# A Minibinder for an M48 Family Metallopeptidase, Step by Step

The target is an M48 family metallopeptidase from an uncultured Clostridium species; the sequence shown may be one domain of it.

Target sequence: MIESNEEYVRLYRVYIEIHVKDKNNTAKKQELLKKWYQEKVKKKFAELVHEYEQIVKEDVNNIRVITMQTRWGSCNVESGNINLNLELIKKPRYCIEYVILHELAHLKYPNHNKQFWDYMSVHMPNWEWRKNKLESIN

Starting minibinder: EVVVTMEVDDGMSQEEVVEAIFEFAEAFAEEARKEKNKKIKRRLRRLHRKTLKLAKELARIVKKGGYEDKEDLENFLMFLVYKLETDDDDQ

Every structure and every verdict on binding here is computed from modelled interfaces, not measured.

1. The first step makes two replacements in the starting design: Arg43→Phe on the second helix and Glu71→Leu on the third. Predicted affinity falls sharply, and the starting design remains the running best. The side chain of binder Arg43 hydrogen-bonds to the backbone of target Lys21 and Lys23 and to Asn24, whereas Phe43 only rests against Val20. Glu71 forms salt bridges with target Lys44 and Arg93; Leu71 has no lasting contact. The likely reason is that neither new side chain can replace the polar and charged contacts it removes.

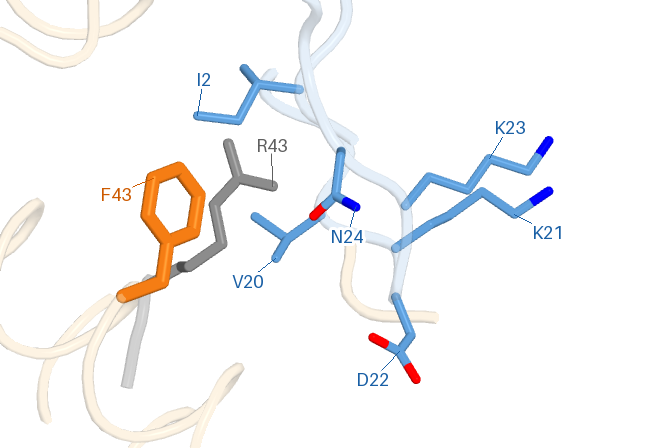
Arg43→Phe in close-up, with the old side chain in gray, the new one in orange and target residues Val20, Lys21, Lys23 and Asn24 among those in blue. In every panel, a dashed line is a polar contact in that particular model; the discussion ignores those that don't recur across predictions.

2. Three leucines enter together here: Asn37→Leu and Asp90→Leu in loops, and Phe76→Leu on the third helix. The predicted affinity drops a long way, so none is kept. In the running best, Phe76 lies against target Lys90, while Asn37 and Asp90 only graze Asp22 and Asn24. The model cannot place the triple variant reliably, so its new contacts are unreadable. One inference is that Leu76, lacking an aromatic ring, is a poorer partner for the lysine, but the three changes are not separated.

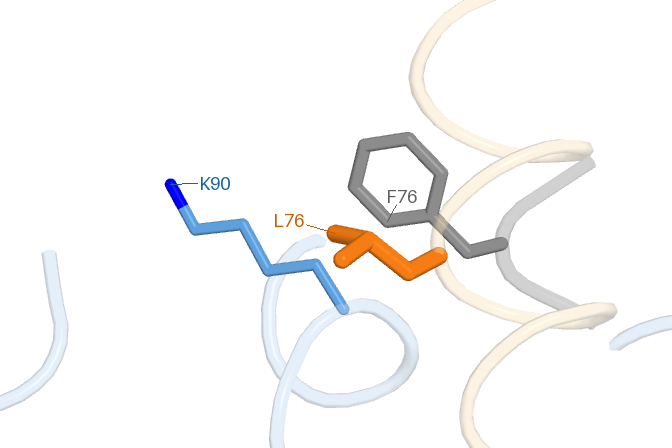
Phe76→Leu beside target Lys90.

3. This step combines Glu7→Asp on the binder's strand, Gly66→Ala in a loop and Asp72→Thr on the third helix. It is predicted to bind far more weakly than the running best, which stands. Asp7 still touches target Tyr15 but loses Glu7's salt bridge with Arg13. Thr72 meets Pro92 and gives up Asp72's salt bridge with Arg93, and the neighbouring Asp69 loses its own pairing with that arginine. Ala66 does gain a backbone hydrogen bond to Tyr94 and contact with Ile137. Those gains probably do not repay the lost charge pairs.

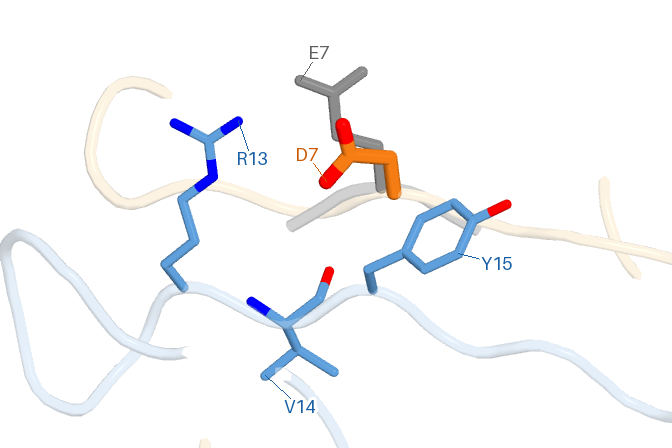
Glu7→Asp near target Arg13, Val14 and Tyr15.

4. Val8→Ala on the strand is joined by Glu57→Met on the second helix. Predicted affinity falls steeply and both are dropped. Val8 pairs through its backbone with the backbone of target Val14. Glu57 forms a salt bridge with Lys90, although target Glu87, of like charge, is also close. No dependable pose emerges for the variant, so the fate of either contact is unknown. Methionine's lack of charge, which rules out a salt bridge with Lys90, is a plausible part of the loss.

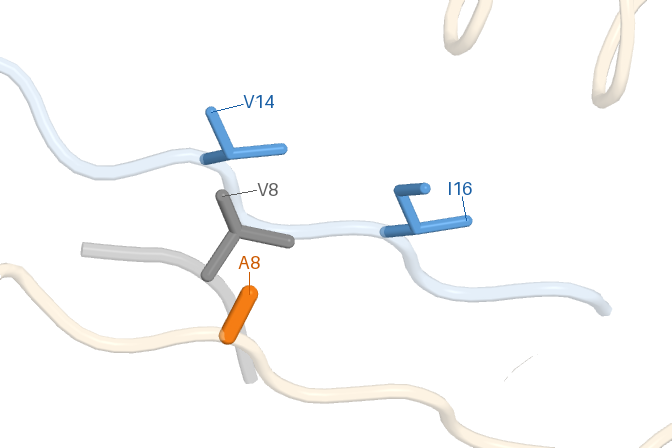
Val8→Ala beside target Val14 and Ile16.

5. Position 7 changes again, now as Glu7→Met, together with Leu54→Tyr on the second helix. The variant's predicted affinity is far lower, and the running best is unchanged. Glu7 pairs with target Arg13 and lies along Tyr15; Leu54 merely brushes Lys90. The model offers no trustworthy placement for the new side chains. Met7 cannot form a salt bridge with Arg13, which may explain some of the fall, though Tyr54 could also contribute.

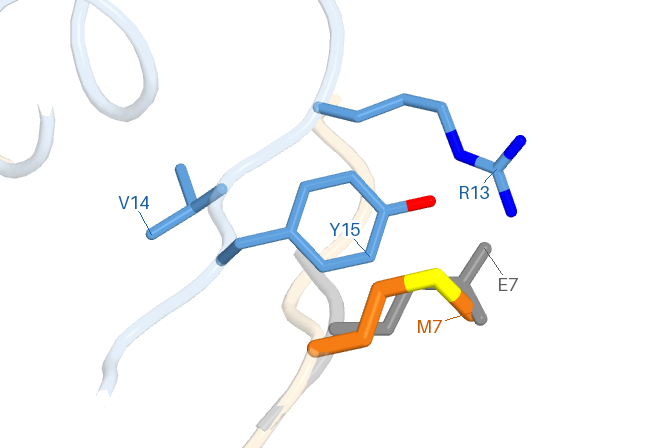
Glu7→Met near target Arg13, Val14 and Tyr15.

6. Two arginines come in: Met6→Arg on the strand and Glu57→Arg on the second helix. Again predicted affinity falls heavily, and neither is retained. Met6 contributes a backbone-to-backbone hydrogen bond with target Ile16, and Glu57 its salt bridge with Lys90. The variant's pose is too uncertain to show what replaces them. Arg57 would bring positive charge towards a positive lysine, a probable source of repulsion.

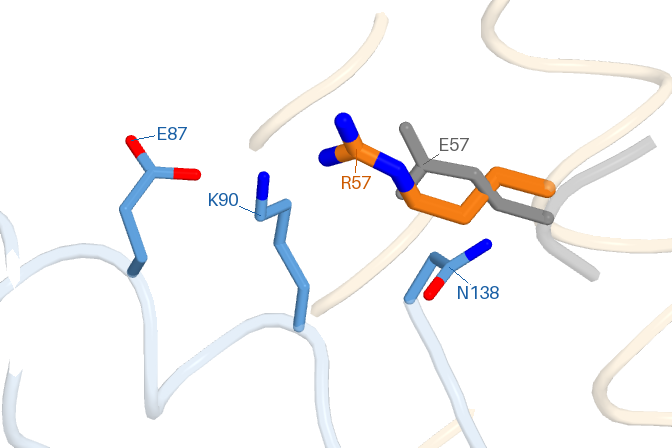
Glu57→Arg near target Glu87, Lys90 and Asn138.

7. At the start of the chain comes Glu1→Arg, and on the third helix Phe79→Met. Predicted affinity falls by a large margin, leaving the starting design in place. Glu1 hydrogen-bonds to target His19 and lies over Lys21. Phe79 sits among Tyr37, Glu87, Ile89 and Lys90. The interface is not modelled with enough confidence to read the new contacts. Arg1 would put like charge near Lys21, a possible cost, but the share owed to Met79 is unknown.

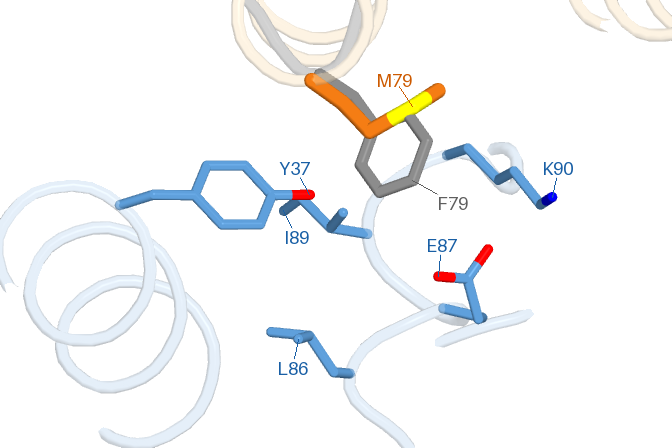
Phe79→Met among target Tyr37, Leu86, Glu87, Ile89 and Lys90.

8. Neighbouring positions on the third helix change together: Met78→Glu and Phe79→His. Predicted affinity rises, and both replacements carry forward as the new running best. Met78 only skims target Tyr37 and Lys40, whereas Glu78 forms salt bridges with Lys40 and Lys44. His79 keeps contact with Tyr37, Ile89 and Lys90, adds Leu86, and hydrogen-bonds to Tyr37 and Glu87. In exchange, Glu71 loses its pairing with Lys44. The gain plausibly reflects a negative side chain facing lysines and an aromatic one that is also polar, with the credit shared.

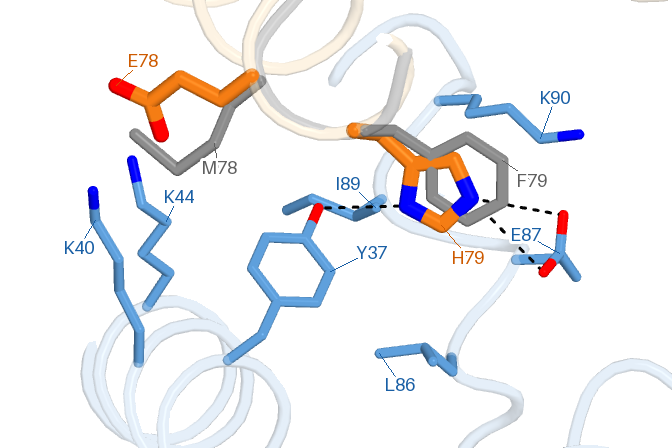
Met78→Glu and Phe79→His near target Tyr37, Lys40, Lys44 and Glu87.

9. On that new design, the third helix receives Phe76→Ile and His79→Ser. The result is a severe drop in predicted affinity, and the running best keeps Phe76 and His79. Phe76 lies against target Lys90; His79 combines hydrogen bonds to Tyr37 and Glu87 with broad contact around them. No reliable pose shows what Ile76 and Ser79 do instead. Serine is small and has no ring, so it probably cannot fill histidine's place, but Ile76 may matter as well.

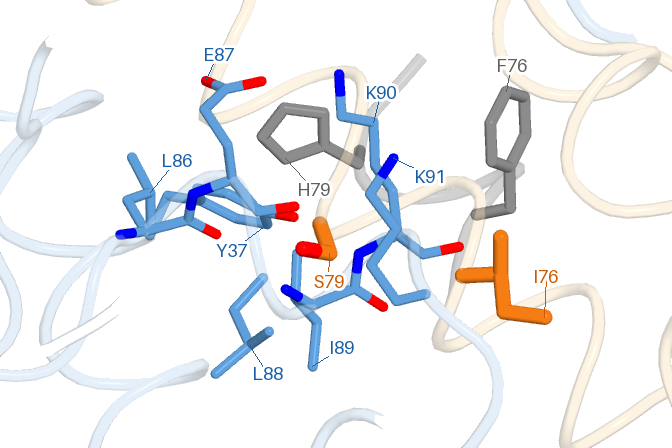
Phe76→Ile and His79→Ser, with the variant laid onto the earlier design's pose, near target Tyr37, Glu87, Ile89 and Lys90.

10. Leu47→Met on the second helix is paired with Asp88→Ile in the loop after the third. Predicted affinity is essentially unchanged, so the running best stays as it was. Met47 keeps Leu47's contact with target Val20 and also reaches Ile18. Ile88 just grazes Gln30, where Asp88 has no steady partner. Elsewhere, Thr5 loses contact with Tyr15. Exchanging one flexible hydrophobic side chain for another probably alters little at position 47.

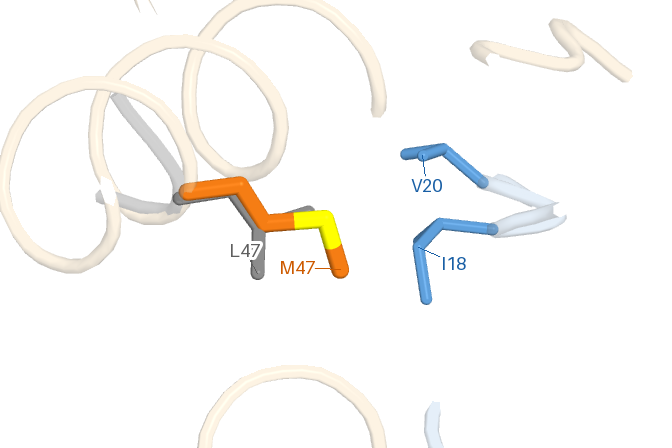
Leu47→Met against target Ile18 and Val20.

11. Three acidic residues change: Glu68→Asp and Asp69→Ile in the loop before the third helix, and Glu85→Asp on that helix. Predicted affinity collapses, and all three are discarded. Glu68 rests on target Tyr94, Asp69 forms a salt bridge with Arg93, and Glu85 lightly touches Ile18, Asn25, Gln30 and Leu33. The variant has no firm modelled position. Uncharged Ile69 cannot pair with Arg93, a likely handicap, yet the other two changes cannot be cleared of blame.

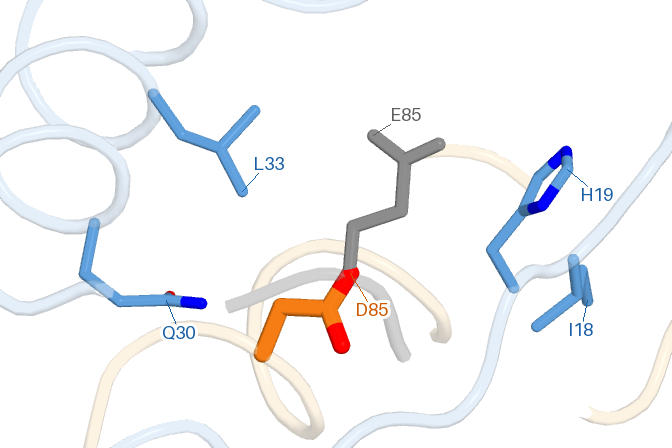
Glu85→Asp near target Ile18, His19, Gln30 and Leu33.

12. Leu54→Trp on the second helix joins Tyr82→Glu and Thr86→Ser on the third. Predicted affinity falls far below the running best, which is retained. Tyr82 lies across target Leu33, Lys34 and Tyr37, and Thr86 touches the first two; Leu54 has only a faint contact with Lys90. What the new residues do is unclear, because the model does not settle on a pose. Glu82 lacks the ring that covers this partly hydrophobic patch, which may be costly.

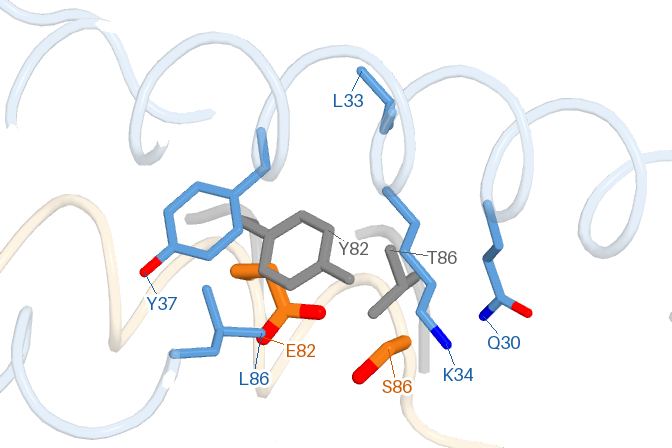
Tyr82→Glu and Thr86→Ser near target Leu33, Lys34 and Tyr37.

13. Phe24→Ala on the first helix is combined with Glu85→Leu on the third. Predicted affinity falls, and neither is kept. Phe24 rests against target Ile16 and Ile18; Ala24 reaches nothing steadily. Leu85 gains contact with Leu33, and Met6 with Ile16, but Asp10 loses its backbone hydrogen bond and its packing with Tyr12. Alanine is probably too small to cover the two isoleucines, though the pair of changes is judged only as a whole.

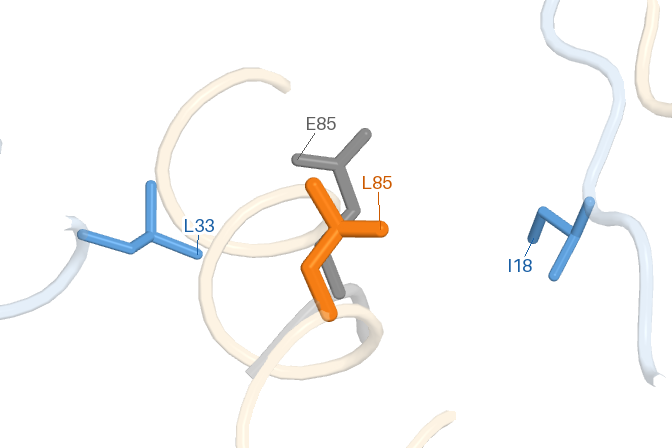
Glu85→Leu near target Ile18 and Leu33.

14. A loop change, Asp10→Glu, accompanies Glu78→Leu on the third helix. The variant's predicted affinity is lower, so Glu78 stays in the running best. Glu10 keeps Asp10's contacts with target Tyr12. Leu78 trades the salt bridges with Lys40 and Lys44 for packing on Tyr37 and Lys40, while Glu71 regains a pairing with Lys44. The lost charge pairs at position 78 are the likelier cause, although Glu10 is not ruled out.

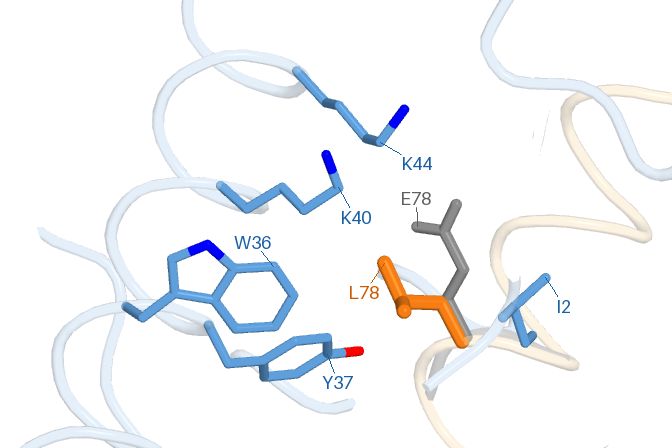
Glu78→Leu near target Tyr37, Lys40 and Lys44.

15. Two tryptophans arrive, Met6→Trp on the strand and Leu44→Trp on the second helix. Predicted affinity declines and the running best holds. Trp6 keeps the backbone pairing with target Ile16 and adds side-chain contact there; Trp44 still lies on Val20. Asp87 also gains a hydrogen bond to Gln30. Against this, Thr5 loses Tyr15, Glu7 its salt bridge with Arg13, and Asp10 its backbone bond with Tyr12. The added bulk may disturb these neighbours.

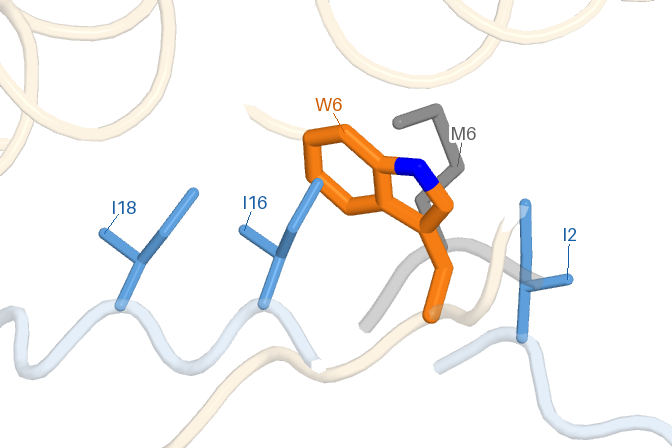
Met6→Trp near target Ile2, Ile16 and Ile18.

16. Two lysines are replaced: Lys64→Asn on the second helix and Lys83→Glu on the third. Predicted affinity rises, and both join Glu78 and His79 in the running best. Asn64 keeps the backbone hydrogen bond to target Lys133 and the contact with Ile137. Glu83, however, loses Lys83's salt bridge with Glu87 and now sits near that like charge, as does Glu57. These contacts do not explain the gain. Removing positive charge from a binder that faces many lysines may help.

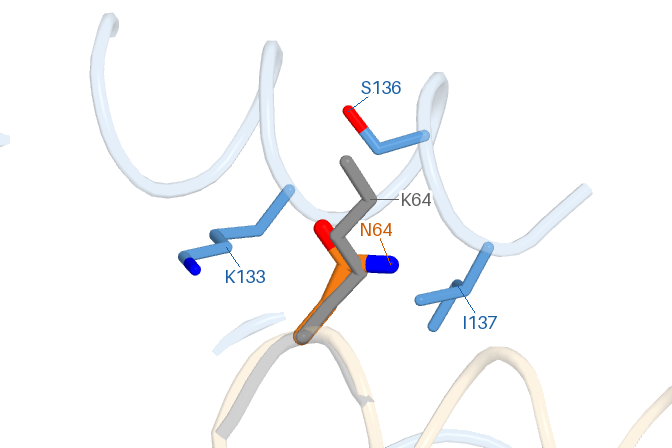
Lys64→Asn near target Lys133, Ser136 and Ile137.

17. Glutamine appears twice, as Asp9→Gln on the strand and Tyr67→Gln in the loop before the third helix. Predicted affinity falls, and the running best keeps Asp9 and Tyr67. Gln9 still touches target Arg13 but cannot form Asp9's salt bridge with it. Gln67 retains the side-chain hydrogen bond to the backbone of Lys90 and the contact with Pro92. Glu57 gains a salt bridge with Lys91, and Thr5 loses Tyr15. The missing charge at position 9 is a reasonable suspect, not a proven one.

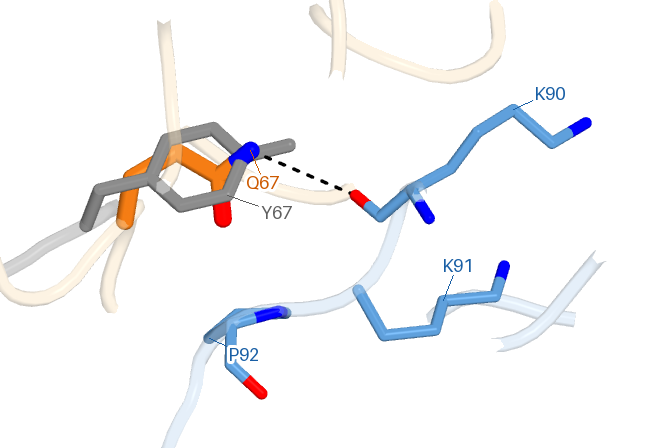
Tyr67→Gln near target Lys90, Lys91 and Pro92.

18. Leu54→Asn on the second helix comes with Asp69→Glu and Asp88→Asn in the loops on either side of the third. Predicted affinity rises, and all three are adopted. Asn54 hydrogen-bonds to target Lys90, which Leu54 barely meets, and Asn88 hydrogen-bonds to Gln30, where Asp88 only packs. Glu69, like Asp69 before it, has no steady partner. Val2 gains contact with Val20 and Lys21, and Glu35 a salt bridge with Lys21, while Phe24 loses Ile18. The new polar contacts plausibly help, but the three replacements share the credit.

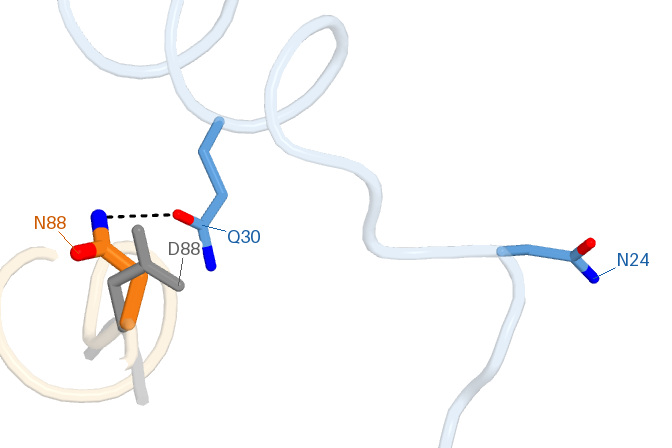
Asp88→Asn near target Asn24 and Gln30.

The last running best is the best design overall, with predicted affinity far above the start. It carries Leu54→Asn, Lys64→Asn, Asp69→Glu, Met78→Glu, Phe79→His, Lys83→Glu and Asp88→Asn.

Final design: EVVVTMEVDDGMSQEEVVEAIFEFAEAFAEEARKEKNKKIKRRLRRLHRKTLKNAKELARIVKNGGYEEKEDLENFLEHLVYELETDNDDQ

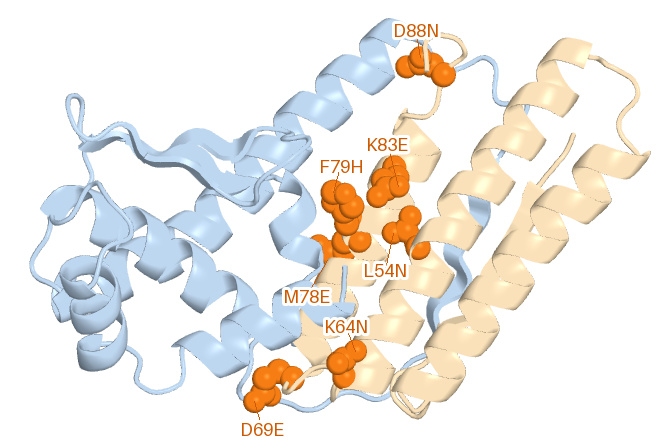
The whole final complex, with the target in pale blue, the binder in pale orange and the side chains that differ from the start as orange spheres.

## What this target wants from a binder

The predictions favor a binder strand whose backbone pairs with target residues 14 to 20, backed by hydrophobic side chains. Phe24, Phe28, Leu44 and Leu47 cover Ile16, Ile18 and Val20. Methionine is tolerated at 47, but the set that shrinks Phe24 to alanine does worse.

Around this core, the target's basic residues call for acids. Glu7 faces Arg13, Glu57 faces Lys90 and Lys91, Glu71 and Asp72 face Arg93, and Glu78 faces Lys40 and Lys44. Every set that replaces one of these acids is predicted to be weaker, including the one that shortens Glu7 to aspartate.

On the third helix, position 79 favors histidine, which is both aromatic and polar; sets with methionine or serine there fare far worse. Phe76 and Tyr82 also appear best left aromatic. At position 54, asparagine belongs to a stronger set, tyrosine and tryptophan to much weaker ones. Asn88 suits Gln30.

The predictions advise against uncharged or positive side chains opposite the lysines and arginines, and against extra bulk along the strand. Because every step changes at least two residues, these are preferences to test one at a time, not settled rules.